# A minibinder for a Polymorphobacter antibiotic biosynthesis monooxygenase

A helical phenylalanine, flanked by a lysine and a stretch rich in alanine, marks this site on the antibiotic biosynthesis monooxygenase of Polymorphobacter. All structures and binding outcomes here were computed, and none was tested experimentally.

Target sequence: MIIIIARAEVDPEALEIVEAAMAKMMRATWEEPGCISYSMAVEDRERGIISVVERWEDEAAIKRHFAMPHMAIFNAAVAGHGRSMDAKMYDAANERALPA

Starting binder: SEEFEEEFEELLEELEEIAEEIEDEDLANAVRNAAAVLLILLRKGVSPAAIERAIEFFISVVEFFDEEGRELREEAREVFERLKELAREERERQ

Computed backbone of the complex, before any changes:
């Protein structure tokens, strides 16, 4: 399993446009083979901070994701509104429930 | 500038030609998607700085694909680097 954790800064004035694009992107991404979970959310509206967490079965699923038409649509919709982005990938194994 | 736009579009056409030769279907589509996005951004008048950041992302996508000694992947990466340099030069002109 691969986990991606990302944080993006966008122009706060553009948040309505960015949020609409994020919703469409998430809905399309949830239908992709090998997508375990995919979440983009506004963390801080005043600063324009977006938190992203993704879980993928393997690298092949991520490669297909980069090739999807909805990836291009999303990138085109949000381009010009972004200030910065930090994203990291992690190999994850041995998933366990939290202690009760 | 008009000269920047013409050179940029010529390089985007080169990416499309490279993508036609790429055997890995996902890589070919990722390159086509990148070229299409960059053309849209250019025509919308998005700032050169934003275009440069988009290109940096597309370079990282291409580098994520396997390094099986595929010359076409390296050719695509080199064209993205030339696109980035053009965007950087235009940003500095403004």
């Amino acid at each position: 399993m691969i986990i991606i954790i990302a944080r993006a800064e966008v122009d706060p004035e553009a948040l309505e446009i960015v949020e609409a694009a994020m919703a469409k992107m998430m809905r399309a991404t949830w239908e992709e083979p090998g997508c375990i979970s995919y979440s983009m959310a506004v963390e801080d509206r005043e600063r324009g901070i977006i938190s992203v967490v993704e879980r993928w079965e393997d690298e092949a699923a991520i490669k297909r994701h980069f090739a999807m038409p909805h990836m291009a649509i999303f990138n085109a919709a949000v381009a010009g509104h972004g200030r910065s982005m930090d994203a990291k990938m992690y190999d994850a194994a041995n998933e366990r429930a939290l202690p009760a | 500038s008009e000269e920047f736009e013409e050179e940029f579009e010529e390089l985007l056409e080169e990416l499309e030609e490279i993508a036609e030769e790429i055997e890995d279907e996902d890589l070919a589509n990722a390159v086509r998607n990148a070229a299409a996005v960059l053309l849209i951004l250019l025509r919308k008048g998005v700032s050169p700085a934003a275009i440069e950041r988009a290109i940096e992302f597309f370079i990282s996508v291409v580098e994520f694909f396997d390094e099986e000694g595929r010359e076409l992947r390296e050719e695509a990466r080199e064209v993205f680097e030339r696109l980035k340099e053009l965007a950087r030069e235009e940003r500095e002109r403004q």

Helix 2 of the 94-residue binder lay along the target from Lys63 to Ala79, while helix 3 covered target Phe66 and reached Gly82. Each variant was made from, and compared with, the best design so far, called the template.

## p.Asp26Glu, p.Ile40Glu, p.Phe58Tyr, p.Phe64Thr

These substitutions sharply lowered predicted affinity, leaving no reliable pose. Binder Phe64, in helix 3, had touched target Glu59, Ile62, Lys63, Phe66 and Met89, a patch probably too broad for threonine. Binder Glu40 also put a charge where isoleucine had met target Ala76.

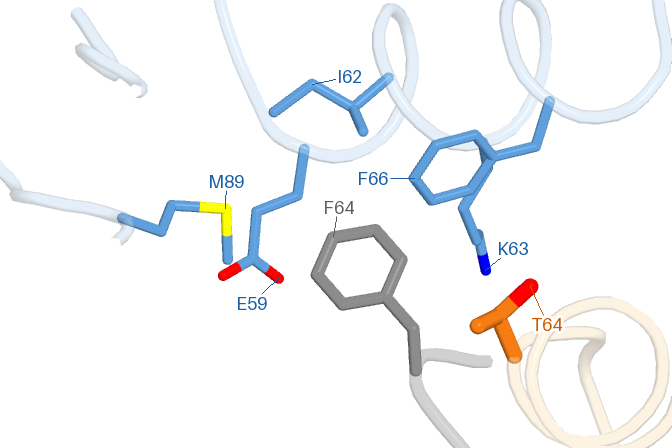
The p.Phe64Thr site with target Glu59, Ile62, Lys63, Phe66 and Met89, showing the old side chain in gray, the new in orange and target residues in blue. Throughout, dashed lines are the polar contacts of just the one model drawn; a bond that most other predictions lack is treated as absent in the text.

## p.Ala50Asn, p.Ala54Val, p.Phe58Tyr, p.Lys84Leu

Predicted affinity rose, and this variant became the template. In helix 3, Asn50 reached further than alanine, resting on target Ala79 and Gly80 and hydrogen-bonding to the Gly80 backbone. Binder Tyr58 turned a glancing contact with target Asn75 into a hydrogen bond. Binder Val54 only grazed the target, and Leu84 stayed clear. The new bonds plausibly helped, though neither was tested alone.

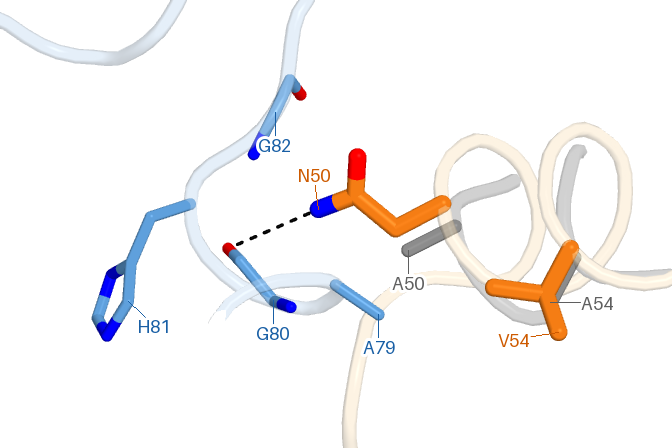
The p.Ala50Asn and p.Ala54Val sites with target Ala79, Gly80, His81 and Gly82.

## p.Phe65Gln, p.Glu68Tyr

This pair brought a large fall in predicted affinity. Binder Gln65 still lay against target Lys63 and added a bond to its backbone, but uncharged Tyr68 lost the salt bridge that the loop glutamate had made with that lysine. Binder Asp26 and Asn29 also left target Ala67.

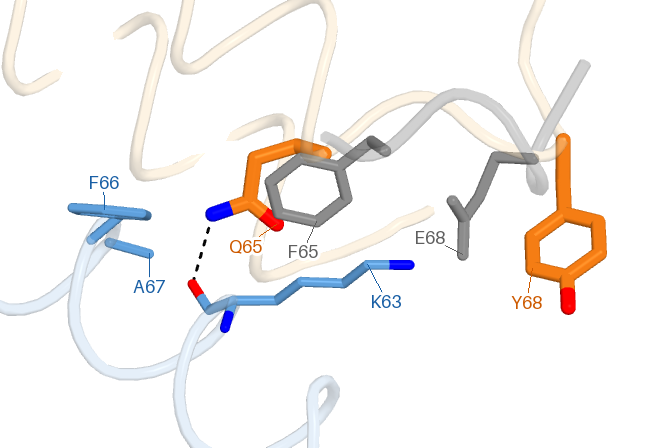
The p.Phe65Gln and p.Glu68Tyr sites with target Lys63, Phe66 and Ala67.

## p.Ala30Pro, p.Phe64Leu

Predicted affinity dropped steeply, and no dependable complex emerged. Proline may have distorted binder helix 2 beside target Phe66 and Ala67, while leucine offered less surface than the ring at binder position 64.

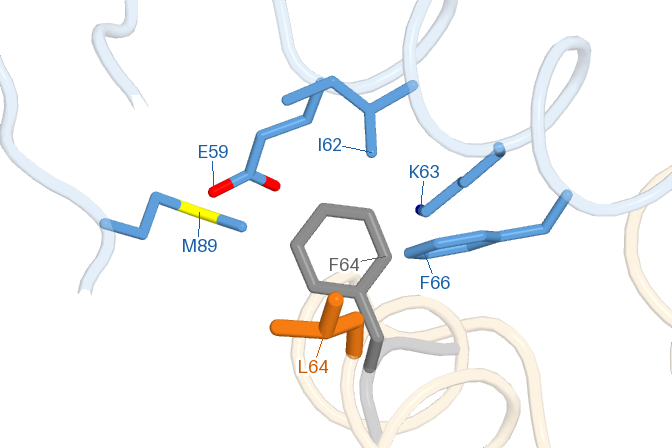
The p.Phe64Leu site, with the variant laid onto the earlier pose, beside target Ile62, Lys63, Phe66 and Met89.

## p.Asn33Arg, p.Phe57Tyr, p.Phe64Tyr

Modelled affinity fell far below the template's. In helix 2, Asn33 had bonded to the backbone of target Ala67 and Met68; arginine kept only the Ala67 bond and spread onto Pro69. Binder Tyr57 merely brushed target Phe66, on which phenylalanine had rested. Binder Tyr64 kept the old contacts, so any cost of its hydroxyl was not apparent.

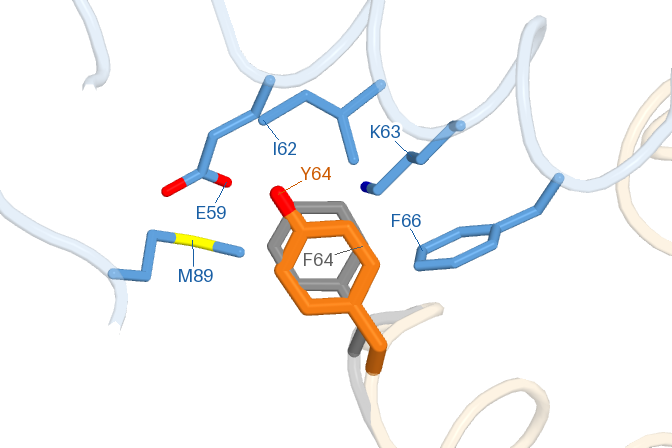
The p.Phe64Tyr site with target Glu59, Ile62, Lys63, Phe66 and Met89.

## p.Asp26Asn, p.Phe65His

The result was a severe fall in predicted affinity, with no trustworthy pose. Binder position 26 lost its negative charge beside target Lys63 and Arg64, and position 65 offered that lysine a more polar ring. Either could have mattered.

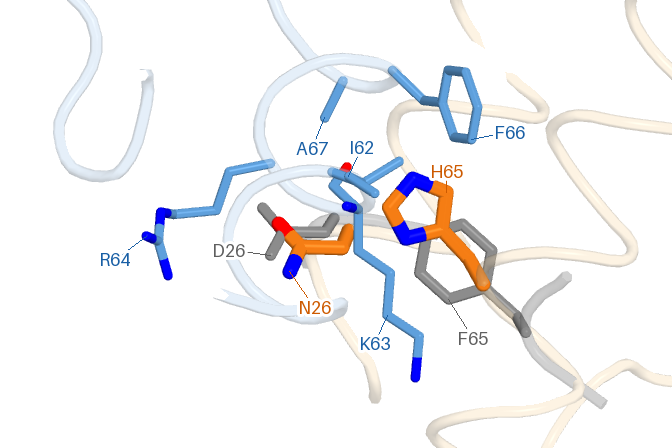
The p.Phe65His and p.Asp26Asn sites, with the variant laid onto the earlier pose, beside target Lys63, Arg64 and Ala67.

## p.Asp26Tyr, p.Val37Leu, p.Asn50Gln

Together these cut predicted affinity heavily. Binder Tyr26 lost target Lys63, Leu37 lost target Ala72, and Gln50 bonded to the backbone of target Gly82 instead of Gly80. All three side chains were larger, and may have fitted this close interface poorly.

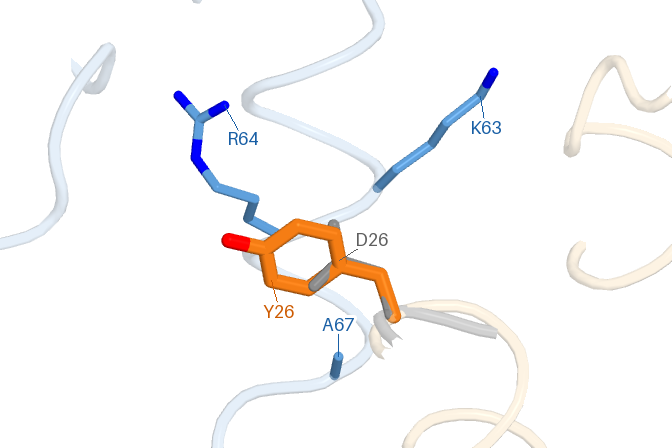
The p.Asp26Tyr site with target Lys63, Arg64 and Ala67.

## p.Asn33Leu, p.Val61Phe, p.Phe65Trp, p.Glu68Arg

Computed affinity plunged, and the binder could not be placed reliably. Its Leu33 side chain could not form asparagine's hydrogen bonds, and Arg68 replaced the partner of target Lys63 with a like charge. The bulkier binder residues 61 and 65 may also have crowded target Phe66 and Lys63.

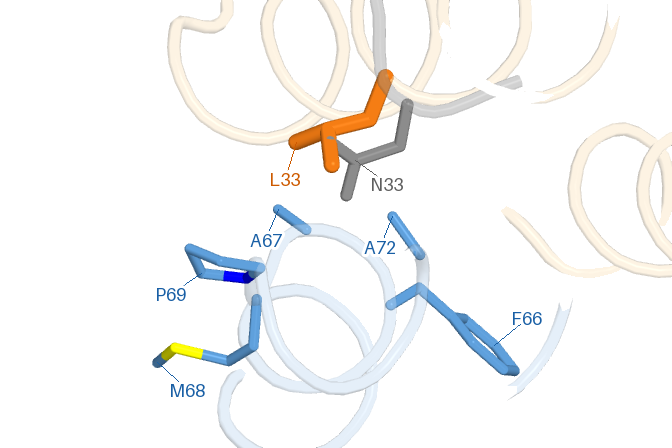
The p.Asn33Leu site with target Phe66, Ala67, Met68, Pro69 and Ala72.

## p.Ile40Val, p.Arg53Gln, p.Glu68Leu

Predicted affinity fell a long way. The shorter binder Val40 hardly reached target Ala76, and Gln53 lost arginine's bond to the target Gly82 backbone. Binder Leu68 gave up the salt bridge to target Lys63, so three separate areas of contact thinned at once.

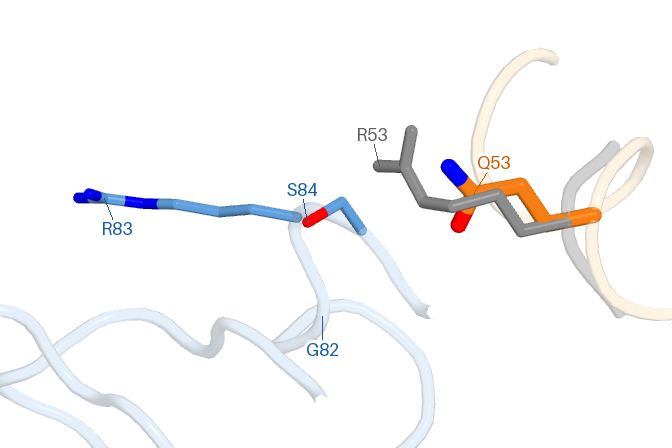
The p.Arg53Gln site with target Gly82, Arg83 and Ser84.

## p.Asp26Phe, p.Lys44Arg, p.Phe65Lys

A large decline in predicted affinity followed. Binder Phe26 and Lys65 both lost contact with target Lys63, the latter perhaps through charge repulsion. Arg44, in binder helix 2, gained a bond to the target Ala76 backbone, but Asn33 lost its bond to target Met68.

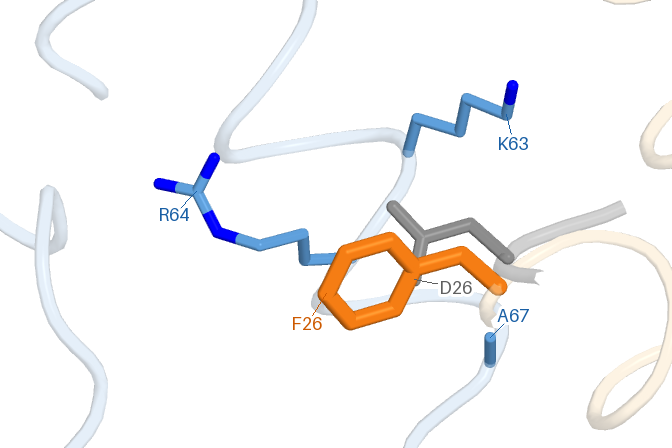
The p.Asp26Phe site with target Lys63, Arg64 and Ala67.

## p.Asp26Val, p.Ala34Gly, p.Arg53Met, p.Glu67Gly

Predicted affinity stayed about level, and the template was retained. Binder Val26 still touched target Lys63 and Arg64, while Met53 traded a hydrogen bond for packing along target Gly82, Arg83 and Ser84. Neither new glycine made steady contact. In this combination, the binder's charges at 26 and 53 appeared dispensable.

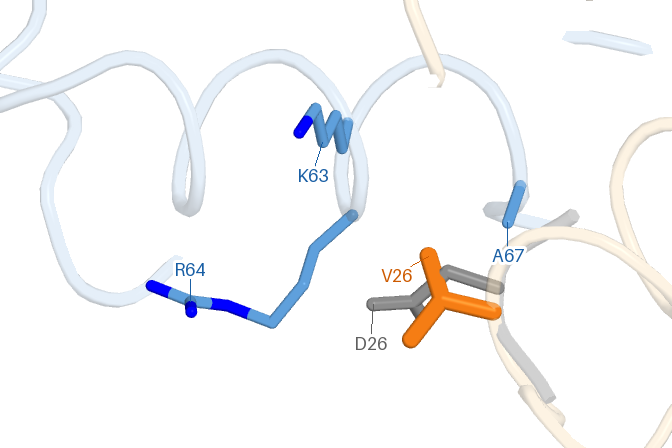
The p.Asp26Val site with target Lys63, Arg64 and Ala67.

## p.Ala30Gly, p.Arg53Lys, p.Phe64Tyr, p.Phe65Tyr

With these four, predicted affinity collapsed and the pose became uncertain. Glycine may have loosened binder helix 2, and the tyrosines added hydroxyls to rings that had packed around target Lys63. The effect of binder Lys53 could not be separated from theirs.

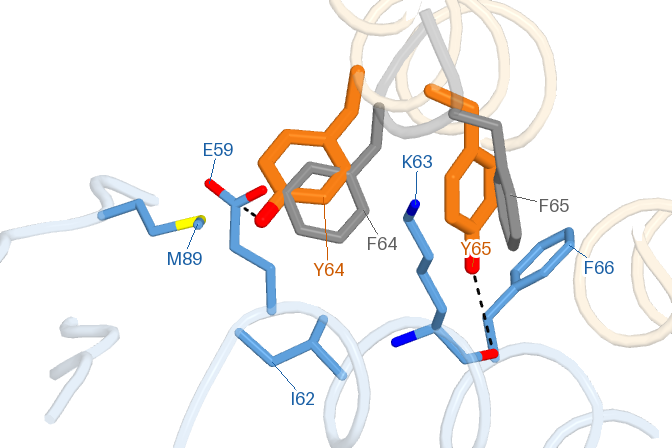
The p.Phe64Tyr and p.Phe65Tyr sites with target Glu59, Ile62, Lys63, Phe66 and Met89.

## p.Tyr58Phe, p.Val61Arg, p.Phe64Tyr

Here predicted affinity fell substantially. Binder Phe58 still touched target Asn75 but had no hydroxyl to bond with it. Binder Arg61 brought a charge against target Phe66, possibly a poor exchange for nonpolar valine. Binder Tyr64 again preserved its contacts.

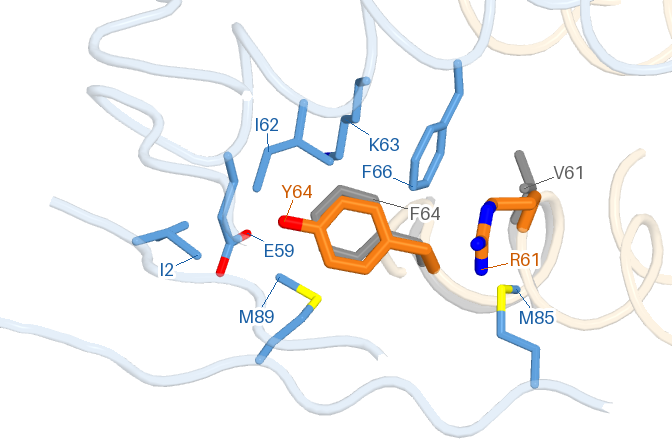
The p.Phe64Tyr and p.Val61Arg sites with target residues including Ile62, Lys63, Phe66, Met85 and Met89.

## p.Ser47Pro, p.Ala49Arg

This pair raised predicted affinity and became the template. Neither position, at the entry to binder helix 3, made steady target contact before or after. Nearby, Asn50 moved its backbone bonding from target Gly80 to Ala79 and Gly82, and binder Val37 gained target Ala76. Proline may have stiffened the loop, but the contacts did not establish a cause.

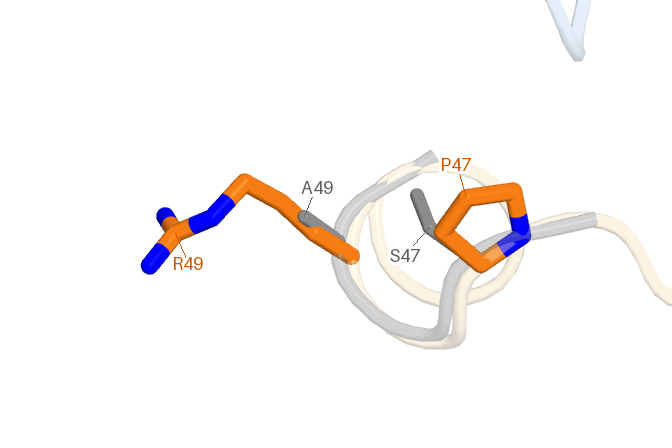
The p.Ser47Pro and p.Ala49Arg sites, with no target residue close enough to draw.

## p.Asp26Ser, p.Asn33Ile, p.Leu41Gly, p.Tyr58Arg

Modelled affinity dropped sharply. Binder Ile33 lost asparagine's backbone bonds and lay instead on target Met71, Ala72 and Asn75, while Gly41 abandoned leucine's packing on target Ala76 and Ala79. Binder Ser26 bonded to the target Lys63 backbone and Arg58 still bonded to target Asn75, apparently too little to compensate.

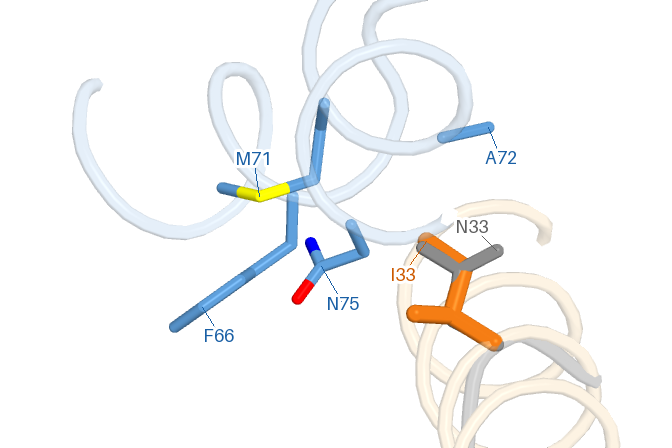
The p.Asn33Ile site, with the old binder laid onto the new pose, beside target Phe66, Met71, Ala72 and Asn75.

## p.Asp24Ser, p.Pro48Leu, p.Glu67Gly

Predicted affinity rose, making this the template. The substitutions lay in binder loops and early helix 3, none in steady contact with the target. Elsewhere, binder Asn33 added a bond to the target Phe66 backbone, and Asp26 and Glu68 packed against target Lys63, although Arg53 lost its bond to target Gly82. The benefit was presumably indirect.

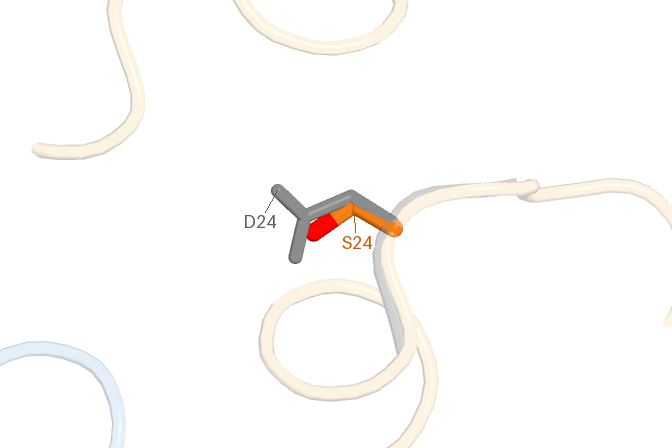
The p.Asp24Ser site, with no target residue near enough to show.

## p.Val37Pro, p.Asn50Arg

These two lowered predicted affinity greatly. Binder Pro37 lost target Ala72 and probably strained helix 2. Binder Arg50 formed a salt bridge with target Asp11, but came near the like charge of target Arg83 and exchanged asparagine's bonds to Ala79 and Gly82 for one to Gly80.

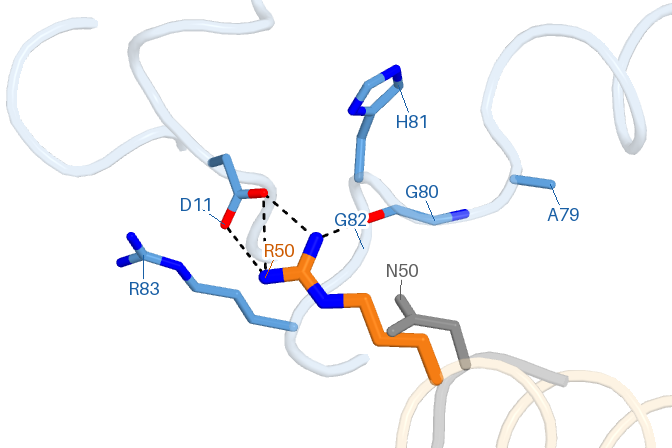
The p.Asn50Arg site with target Asp11, Ala79, Gly80, His81, Gly82 and Arg83.

## p.Asp26Asn, p.Lys44Arg, p.Phe64Leu, p.Phe65Leu

The fall in predicted affinity was large. Binder Leu64 kept only target Phe66 from the broad patch that phenylalanine had covered. Binder Leu65 still touched target Lys63, but Asn26 no longer did, and Arg44 found no steady partner.

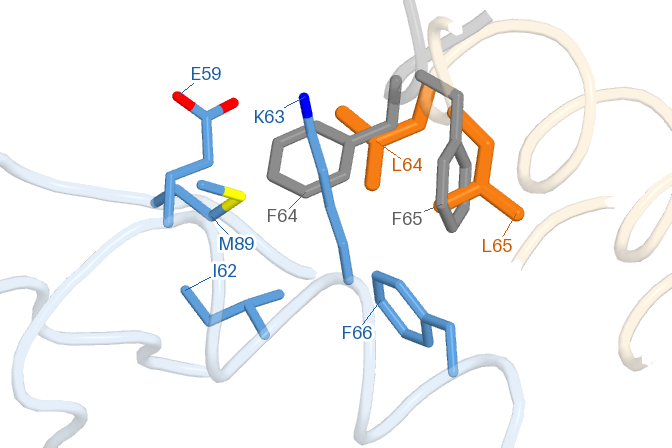
The p.Phe64Leu and p.Phe65Leu sites with target Glu59, Ile62, Lys63, Phe66 and Met89.

## The best design and what the target wants

The best design was the template completed by p.Asp24Ser, p.Pro48Leu and p.Glu67Gly. It also carried p.Ser47Pro, p.Ala49Arg, p.Ala50Asn, p.Ala54Val, p.Phe58Tyr and p.Lys84Leu. Its interface was modelled with confidence, and its predicted affinity stood far above the start's.

Final binder: SEEFEEEFEELLEELEEIAEEIESEDLANAVRNAAAVLLILLRKGVPLRNIERVIEFYISVVEFFDGEGRELREEAREVFERLLELAREERERQ

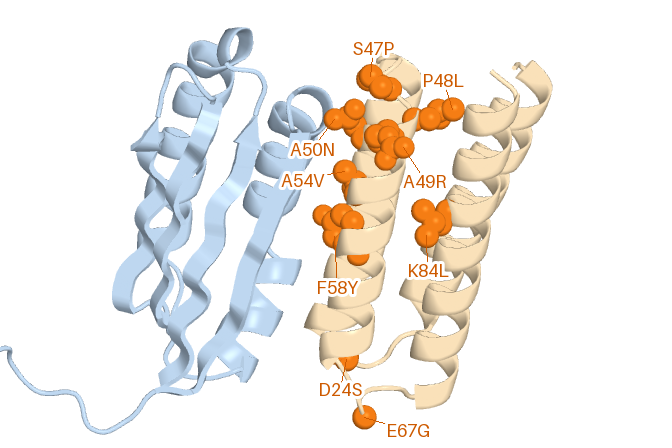
The final complex, with the target pale blue, the binder pale orange and side chains that differ from the start as orange spheres.

Because substitutions always came in groups, preferences at single positions remained inferences. The predictions favored nonpolar cover for target Phe66 from binder Phe57, Val61 and especially the broadly contacting Phe64. Target Lys63 was best served by binder Phe65 and an acid at 68. Along the target's alanine-rich helix, aliphatic binder Val37, Ile40 and Leu41 fitted well. Polar side chains were favored where they had partners: binder Asn33 and Asn50 for the target backbone, and Tyr58 for target Asn75. Binder positions 26 and 53 tolerated valine and methionine in one combination.

The predictions argued against replacing binder Phe64, Asn33 or Glu68, placing aromatics at 26, or putting proline within helix 2. They also favored exploring residues just outside the interface, particularly around the entry to binder helix 3.